The target is a bacterial TNase-like domain-containing protein.

Target sequence: MRIFFMSHRVIACILALAAGPLAALHTPQADAREISSYARVNDDGTLKIDGYTIRLSGIHIPDTERTCQTYRVPPVCGPRAALALKFKIDGFVRCEILSRNADRSLNGWCRVGAGHFDEGEDLAAYLLRQGWAVALPDASVEYQTLEKIARSRGVGVWGYPVDRIVRP

Starting binder sequence: NFLLKFIDEVLEQLKEKKNEPKYRKIIDLLLEAIEEKKDVSEDALFKIHKEAKSEGFSDDELEKLENVMIDIYMAYKEEQ

Here is the predicted structure of the unmutated complex.
């Protein structure tokens, strides 16, 4: 179930790099290119990699401005999604860049633990499984299914009374 | 004291597994960080998370531990 339309595109991109200019492998561009480097996690759940701000494609990560004011069980706050990413990321992240936003941020499919024989773990899927993100309306069936499962299990944002979750 | 009450409630959820040696070790590290060191920074929690990996926690166990640590960190940050 880990093989997706994006998996086929990643494989094709790797094969196509044999014909590309050598210098382009280390210089980010605004087209569909892979970036693989250390990442910092911003409080809004975007990644900072090689001077670019990368948004995880297909999901919405709740705002970090929410207040956790109860002492019984903390309500889910936007910062929890960002913190979950910080636990999952051991500094090195591989992203396939899918598109560019008007504010110059990039949309990417990002993974940790990817190697020559391992596609790694999809960070967006991880957030959906944990209930720290919601799937966008145009997201893959896999992402929408992961959100539904997290919701039915009451994990993450789905396990607490919370402020309204805003979907773009 | 609010922080301590909340942390006690979260750790009580973990006590059902305290007889398993790897869980007891991680619970003791969390309690030490909270009560003795007074250090529940991201760095401190990441070190405990790494220790849990080395103790052979499964991916499912690690994801549950991450949720507990997120709750502890957010409660600690609220007290600041």
């Amino acid at each position: 179930m880990r093989i997706f339309f994006m998996s086929h595109r990643v494989i094709a991109c790797i094969l196509a790099l044999a014909a590309g200019p050598l210098a382009a492998l280390h210089t980010p561009q605004a087209d569909a290119r892979e970036i693989s480097s250390y990442a910092r996690v911003n409080d809004d759940g975007t990644l900072k990699i090689d001077g670019y701000t990368i948004r995880l494609s297909g999901i919405h990560i709740p705002d970090t401005e929410r207040t956790c004011q109860t002492y019984r069980v903390p309500p889910v706050c936007g910062p929890r999604a960002a913190l979950a990413l910080k636990f999952k990321i051991d500094g090195f992240v591989r992203c396939e860049i899918l598109s560019r936003n008007a504010d110059r941020s990039l949309n990417g499919w990002c993974r940790v633990g990817a190697g020559h024989f391992d596609e790694g773990e999809d960070l967006a899927a991880y957030l959906l499984r944990q209930g720290w993100a919601v799937a966008l309306p145009d997201a893959s069936v896999e992402y929408q299914t992961l959100e539904k499962i997290a919701r039915s299990r009451g994990v993450g944002v789905w396990g607490y009374p919370v402020d309204r979750i805003v979907r773009p | 004291n609010f922080l301590l009450k909340f942390i006690d409630e979260v750790l009580e959820q973990l006590k059902e597994k305290k007889n398993e040696p790897k869980y007891r070790k991680i619970i003791d590290l969390l309690l030490e960080a909270i009560e003795e060191k007074k250090d529940v920074s991201e760095d401190a929690l990441f070190k405990i998370h790494k220790e849990a990996k080395s103790e052979g926690f499964s991916d499912d166990e690690l994801e549950k531990l991450e949720n507990v640590m997120i709750d502890i960190y957010m409660a600690y940050k609220e007290e600041q």

Every structure and every change in binding described here is predicted by computation, not measured.

## Candidate 1: F2M and F6Y

Flag on F2M with F6Y: affinity is predicted to stay about the same. In the binder's first helix, one phenylalanine becomes a flexible methionine and another gains a hydroxyl. Neither version docks convincingly, so there are no contacts to compare. The starting design remains the parent, the sequence that the next mutations are made on.

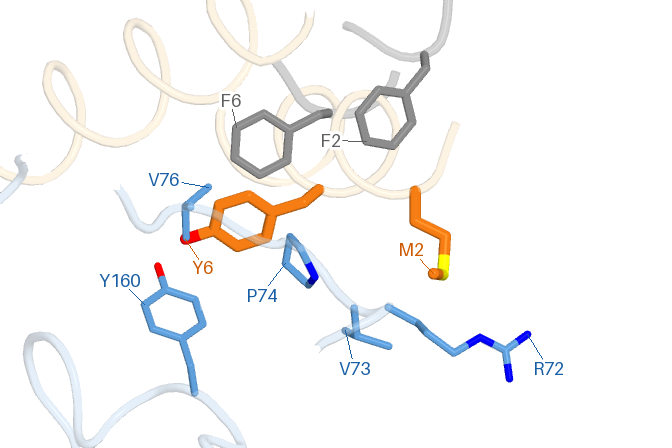
F2M and F6Y near target Arg72, Val73 and Tyr160, with the old binder laid onto the new pose; old side chains are gray, new ones orange and target residues blue. Dashes in these pictures mark polar contacts in a single prediction; a bond that most other predictions lack is treated as absent in the text.

## Candidate 2: K5D

With K5D, the binder is predicted to bind more weakly than the parent. The mutation reverses a charge in helix 1, and aspartate generally suits helices less well than lysine. Without a reliable complex for either sequence, contacts cannot explain the loss. The parent stays.

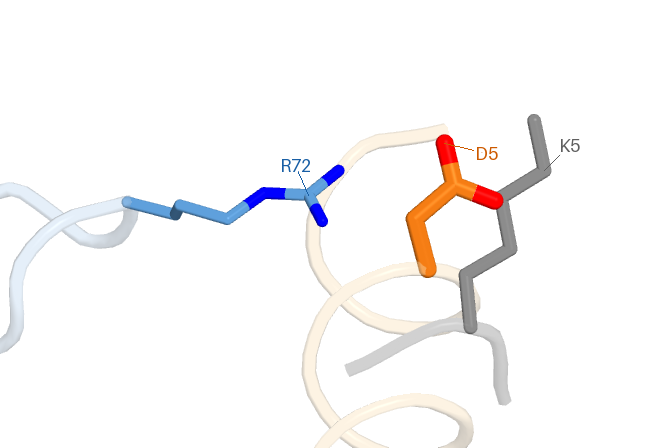
K5D and target Arg72.

## Candidate 3: D59K

D59K versus the parent: the predicted advantage goes to the candidate. The binder now settles into a credible position, with Lys59 in helix 4 forming a salt bridge to Glu121 on a target loop. Aspartate there would face a like charge, which may explain the gain even though the lysine sits near the target's positive Arg129. D59K is carried forward.

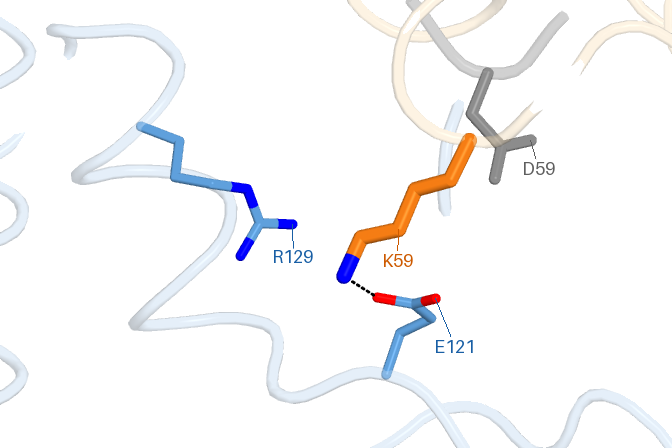
D59K with target Glu121 and Arg129.

## Candidate 4: E66L

Following E66L, the binder is expected to hold the target far less tightly. The parent's Glu66, in helix 4, rests against target Phe87 and Tyr126 and hydrogen-bonds to the tyrosine. Leucine offers hydrophobic surface but cannot make that bond, a plausible reason the complex becomes uncertain. Glu66 stays.

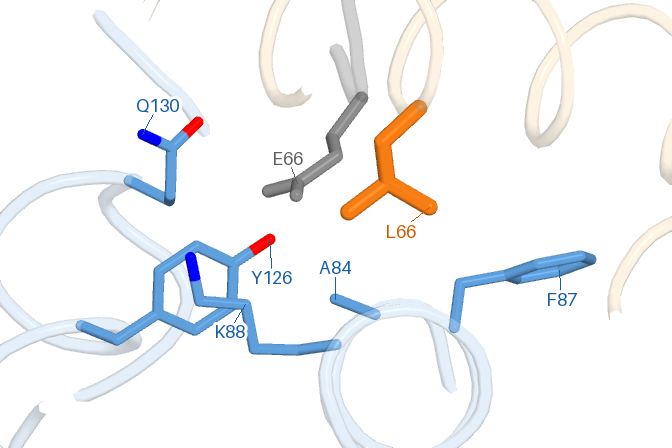
E66L with target Phe87, Lys88, Tyr126 and Gln130.

## Candidate 5: M69R and Y73H

Flag on M69R with Y73H: a large predicted affinity loss. In the parent's helix 4, Met69 lies against target Phe87 and Tyr73 against Leu83. With the mutations, no dependable binding mode remains. Bringing charge and polarity to this hydrophobic patch probably hurts, though the two effects cannot be separated. Both are dropped.

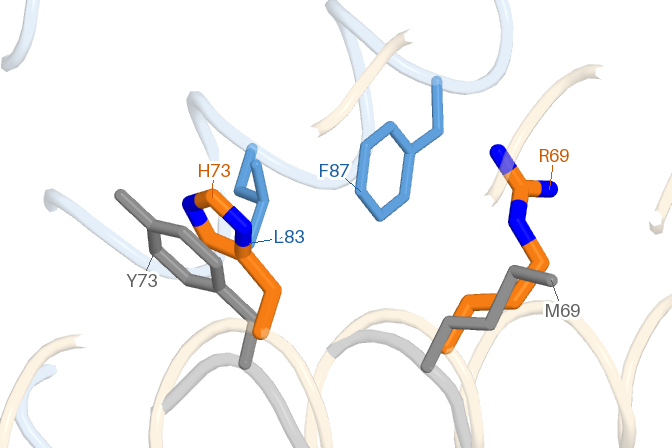
M69R and Y73H with target Leu83 and Phe87.

## Candidate 6: F6K and E42K

The binder carrying F6K and E42K is predicted to bind more weakly than the parent. Its Phe6 had touched target Val73, while Glu42 in helix 3 had met Leu83 and formed a salt bridge with Lys86. The candidate has no clear placement. Lys42 would repel the target's Lys86, a likely cost, but F6K may contribute too. Neither is kept.

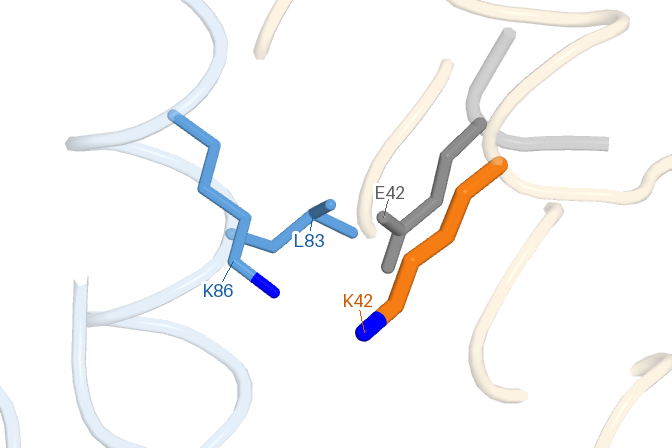
E42K with target Leu83 and Lys86.

## Candidate 7: K5Y, E66M, A75I and E78P

K5Y, E66M, A75I and E78P versus the parent: the prediction favors the parent. Its Lys5 makes no lasting contact, and Ala75 and Glu78, late in helix 4, only graze the target around Val73. Methionine at 66 cannot reproduce the hydrogen bond to target Tyr126, and proline may distort the helix end. Either could explain why docking becomes unreliable. The set is discarded.

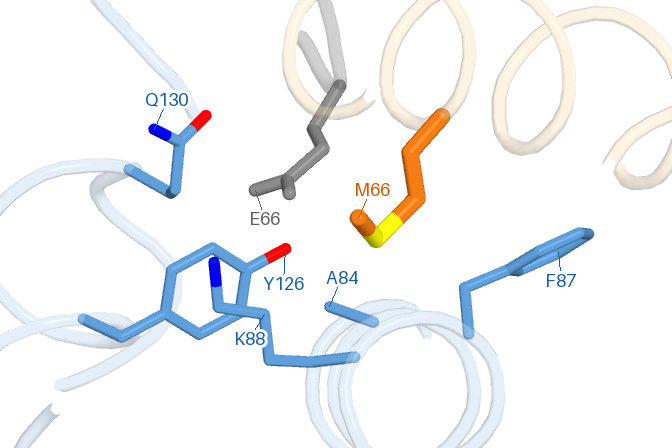
E66M with target Phe87, Tyr126 and Gln130.

## Candidate 8: F2S, F6Y, M69I and D71P

Following F2S, F6Y, M69I and D71P, the binder is expected to bind less tightly. In the parent, these positions meet target Arg72, Val73, Phe87 and Arg80, respectively, the last through a salt bridge. No convincing complex survives. Pro71 is a natural suspect, since it removes a charge and interrupts the backbone hydrogen bonding of helix 4, but it is not tested alone. The parent stays.

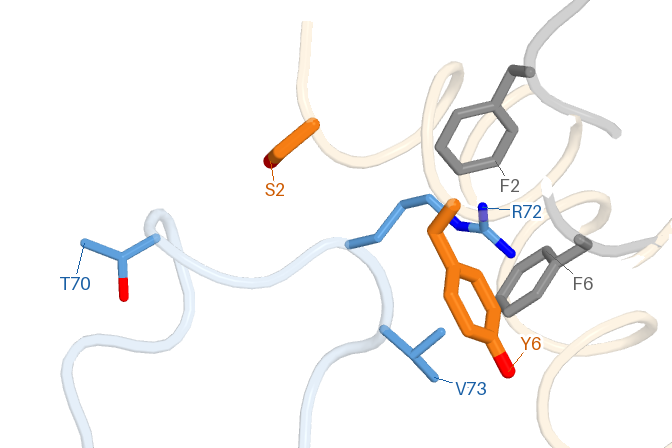
F2S and F6Y near target Thr70, Arg72 and Val73, with the candidate laid onto the earlier design's pose.

## Candidate 9: F2L and F46L

Flag on F2L with F46L: probably no change in predicted affinity. Binder Leu2 gives up the contact with target Arg72. In helix 3, Leu46 still meets Lys86 and Phe87 but no longer reaches Leu83. The binder shifts, and its Glu63 bonds to target Gln130 through the side chain instead of the backbone. A smaller hydrophobic residue seems tolerable at 46, but neither mutation is adopted.

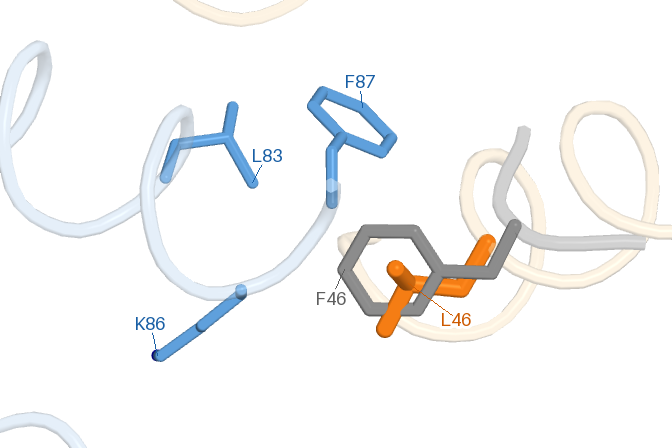
F46L with target Leu83, Lys86 and Phe87.

## Candidate 10: F6M and M74F

With F6M and M74F, the binder is predicted to bind far more strongly than the parent. Position 6 trades target Val73 for Tyr71. In helix 4, Phe74 meets Pro79 and Arg80 as methionine did, and binder Asn67 gains contact with Gln130, including a hydrogen bond to its backbone. A broad, rigid ring may fit the proline and the arginine's long side chain better, though neither mutation is isolated. Both are carried forward.

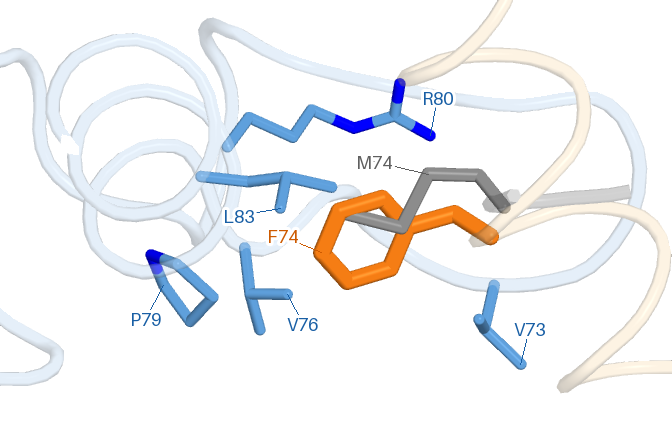
M74F with target Pro79, Arg80 and Leu83.

## Candidate 11: N67L

N67L versus the parent: a predicted tie. Asn67, in helix 4, hydrogen-bonds to target Gln130 and Trp132. Leucine loses those bonds but still touches both residues and also reaches Val155. Nearby, binder Glu66 gains a hydrogen bond to Gln130 as Glu63 loses some contact with it. Hydrophobic contact appears to offset the lost polar bonds. The parent stays.

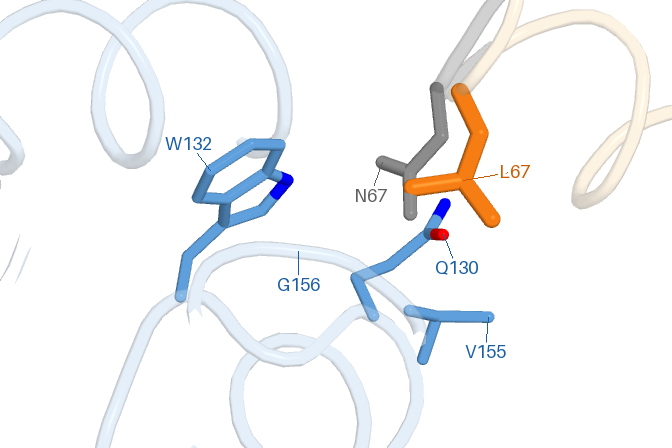
N67L with target Gln130, Trp132 and Val155.

## Candidate 12: I70M and E79N

Following I70M and E79N, the binder is expected to bind less tightly. Met70, in helix 4, has the same target neighbors as isoleucine: Arg80, Leu83, Ala84, Phe87 and Trp132. Position 79 stays out of contact. Binder Phe74 gains Leu83, but Glu63 and Asn67 each lose a hydrogen bond with Gln130. The longer, unbranched methionine may seat the helix differently. Both mutations are dropped.

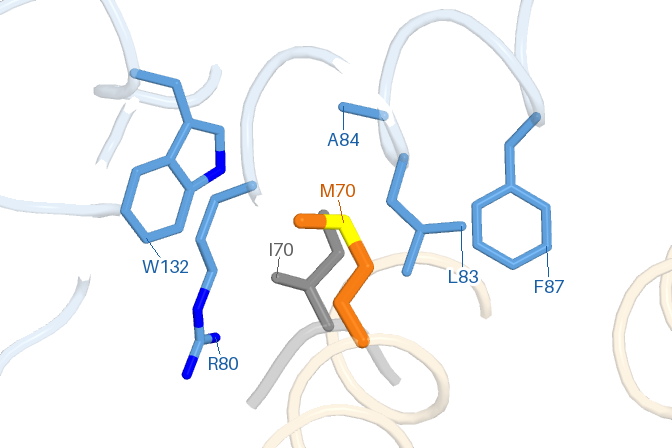
I70M with target Arg80, Leu83, Ala84, Phe87 and Trp132.

## Candidate 13: L11I and N67L

Flag on L11I with N67L: little predicted effect on affinity. Position 11, in helix 1, makes no persistent target contact with either side chain. Leu67 again exchanges hydrogen bonds for close contact with target Gln130, Trp132 and Val155. The result matches N67L alone, suggesting that L11I adds little. Neither is kept.

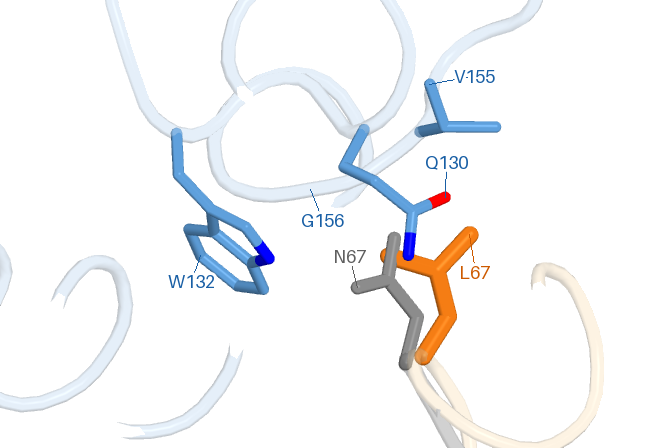
N67L beside target Gln130, Trp132, Val155 and Gly156.

## Candidate 14: M6K

With M6K, the binder is predicted to bind about as strongly as the parent. Met6 lay against target Tyr71, whereas lysine only brushes Gly159 and Tyr160. Binder Glu78 gains a salt bridge to Arg80, and Glu63 loses some contact with Gln130. Methionine thus looks dispensable, hinting that Phe74 matters more in candidate 10. The parent stays.

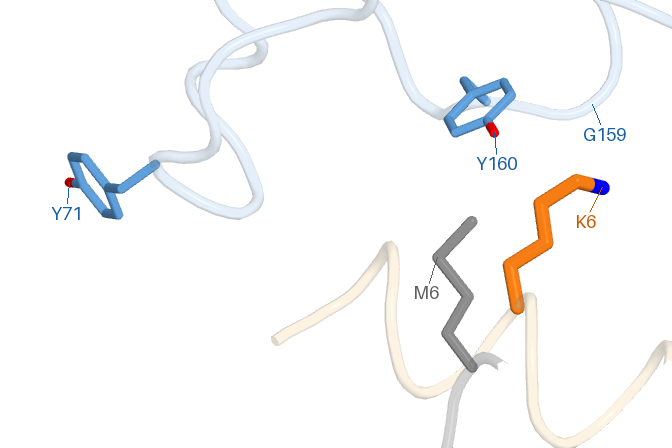
M6K with target Tyr71, Gly159 and Tyr160.

## Candidate 15: F46R and F74V

F46R and F74V versus the parent: a large predicted advantage to the parent. Phe46 covered target Leu83, Lys86 and Phe87, while arginine makes only a hydrogen bond to the Lys86 backbone. Val74 keeps Arg80 but loses Pro79. The binder shifts, and contacts of its Glu63, Glu66 and Asn67 fall away. Removing both rings probably strips too much hydrophobic support, and the pair is discarded.

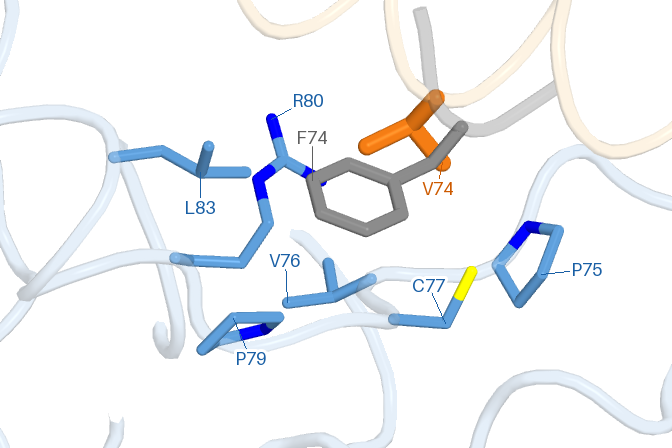
F74V with target Pro79, Arg80 and Leu83.

## Candidate 16: Q13E, N67L, I70V and A75L

Following Q13E, N67L, I70V and A75L, the binder is expected to bind more tightly. Positions 13 and 75 make no sustained target contact before or after. Leu67 meets target Gln130 and Val155, and the smaller Val70 keeps all of isoleucine's neighbors. Binder Lys59 now also rests against Glu121, Phe74 reaches Leu83, and Glu78 pairs with Arg80, although Glu63 loses some contact with Gln130.

Valine may let helix 4 settle closer. N67L was neutral alone, so the gain probably involves the other mutations, but none can be singled out. All four are carried forward.

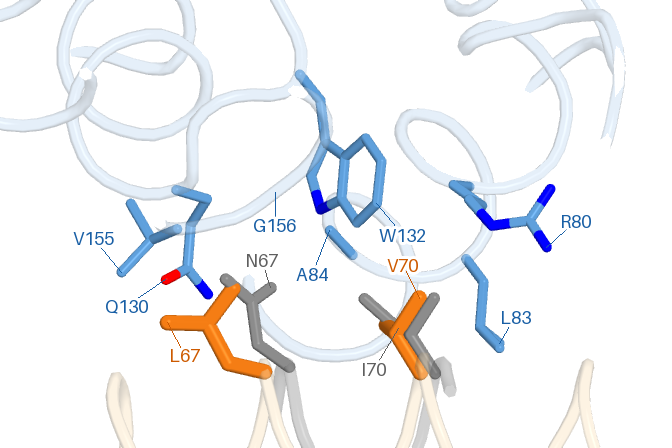
I70V and N67L with target Arg80, Leu83, Gln130, Trp132 and Val155.

## Candidate 17: E66R

Flag on E66R: a predicted affinity loss. Arginine lies against target Phe87 and Tyr126, but loses the hydrogen bond to Tyr126 and brings positive charge near Lys88. Binder Glu63 also loses its salt bridge to Lys88, and Phe46 its contact with Leu83. Together with E66L, this suggests that the site wants a carboxylate as well as surface contact. Glu66 stays.

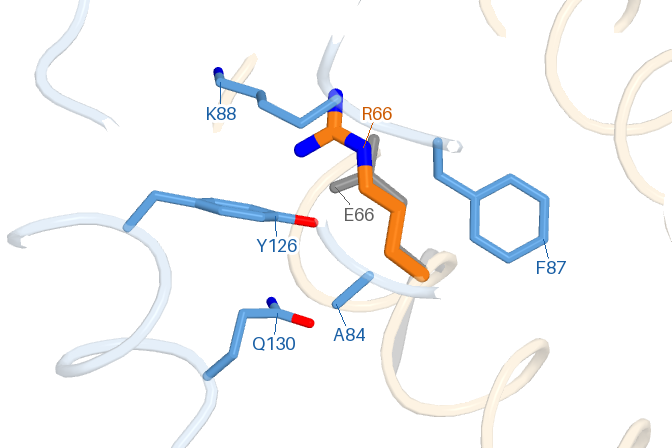
E66R with target Phe87, Lys88 and Tyr126.

## Candidate 18: K53D, K59G, E66S and Y73I

The binder carrying K53D, K59G, E66S and Y73I is predicted to bind far more weakly than the parent. In helix 3, Asp53 turns a salt bridge with target Asp90 into repulsion, while Gly59 abandons Glu121. Ser66 hydrogen-bonds to Gln130 instead of Tyr126, and Ile73 keeps Leu83 and adds Phe87. As the binder shifts, its Val70 loses Trp132, and Asp71 replaces Glu78 as the partner of Arg80. The broken charge pairs are likely contributors, though none is isolated. The parent stays.

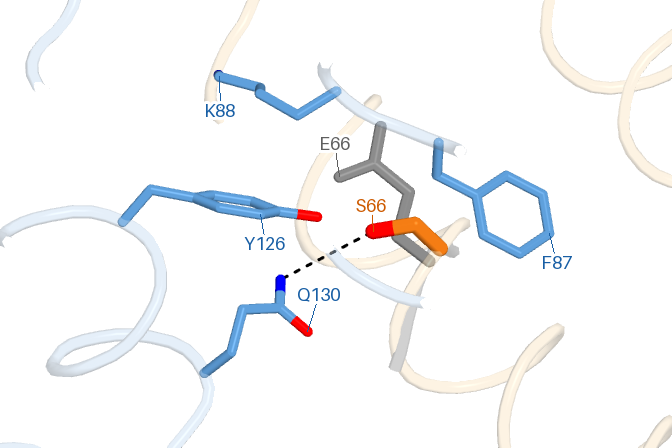
E66S with target Phe87, Tyr126 and Gln130.

## The resulting binder

Candidate 16 is the best design overall, predicted to bind far better than the start and with a confidently modelled interface. It carries F6M, Q13E, D59K, N67L, I70V, M74F and A75L.

Final binder sequence: NFLLKMIDEVLEELKEKKNEPKYRKIIDLLLEAIEEKKDVSEDALFKIHKEAKSEGFSKDELEKLELVMVDIYFLYKEEQ

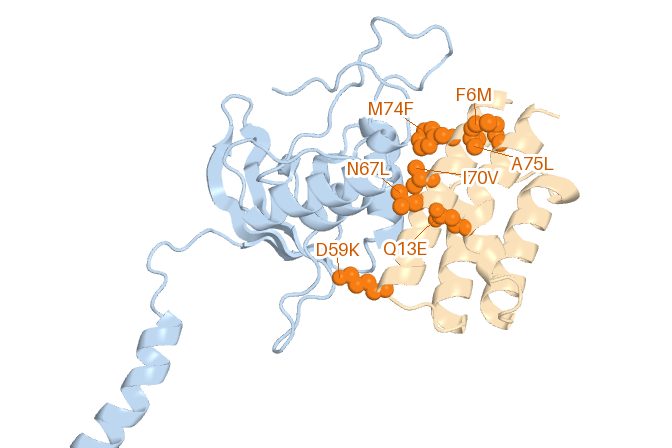
The final complex, with the target pale blue, the binder pale orange and side chains that differ from the start shown as orange spheres.

## What this target wants

The predictions favor hydrophobic cover from binder helices 3 and 4 over the target helix bearing Leu83 and Phe87. Binder Leu45, Phe46, His49 and Met69 surround Phe87, and Tyr73 meets Leu83. At the center, position 70 seems to suit a compact, branched side chain, and position 74 an aromatic ring against target Pro79, Arg80 and Leu83. Position 67 accepts asparagine or leucine beside Gln130.

Around this core, the predictions favor complementary charges: binder Lys53 and Lys59 opposite target Asp90 and Glu121, and binder Glu42, Glu63 and Glu78 opposite Lys86, Lys88 with Arg129, and Arg80, respectively. Position 66 does best as glutamate, hydrogen-bonded to target Tyr126. Helix 1 appears to contribute little directly.

Designs fare worse in the predictions when they reverse these charges, replace Glu66, bring arginine onto the hydrophobic patch or put proline in helix 4. Apart from the results at 59 and 66, those warnings come from combined mutations and are less certain.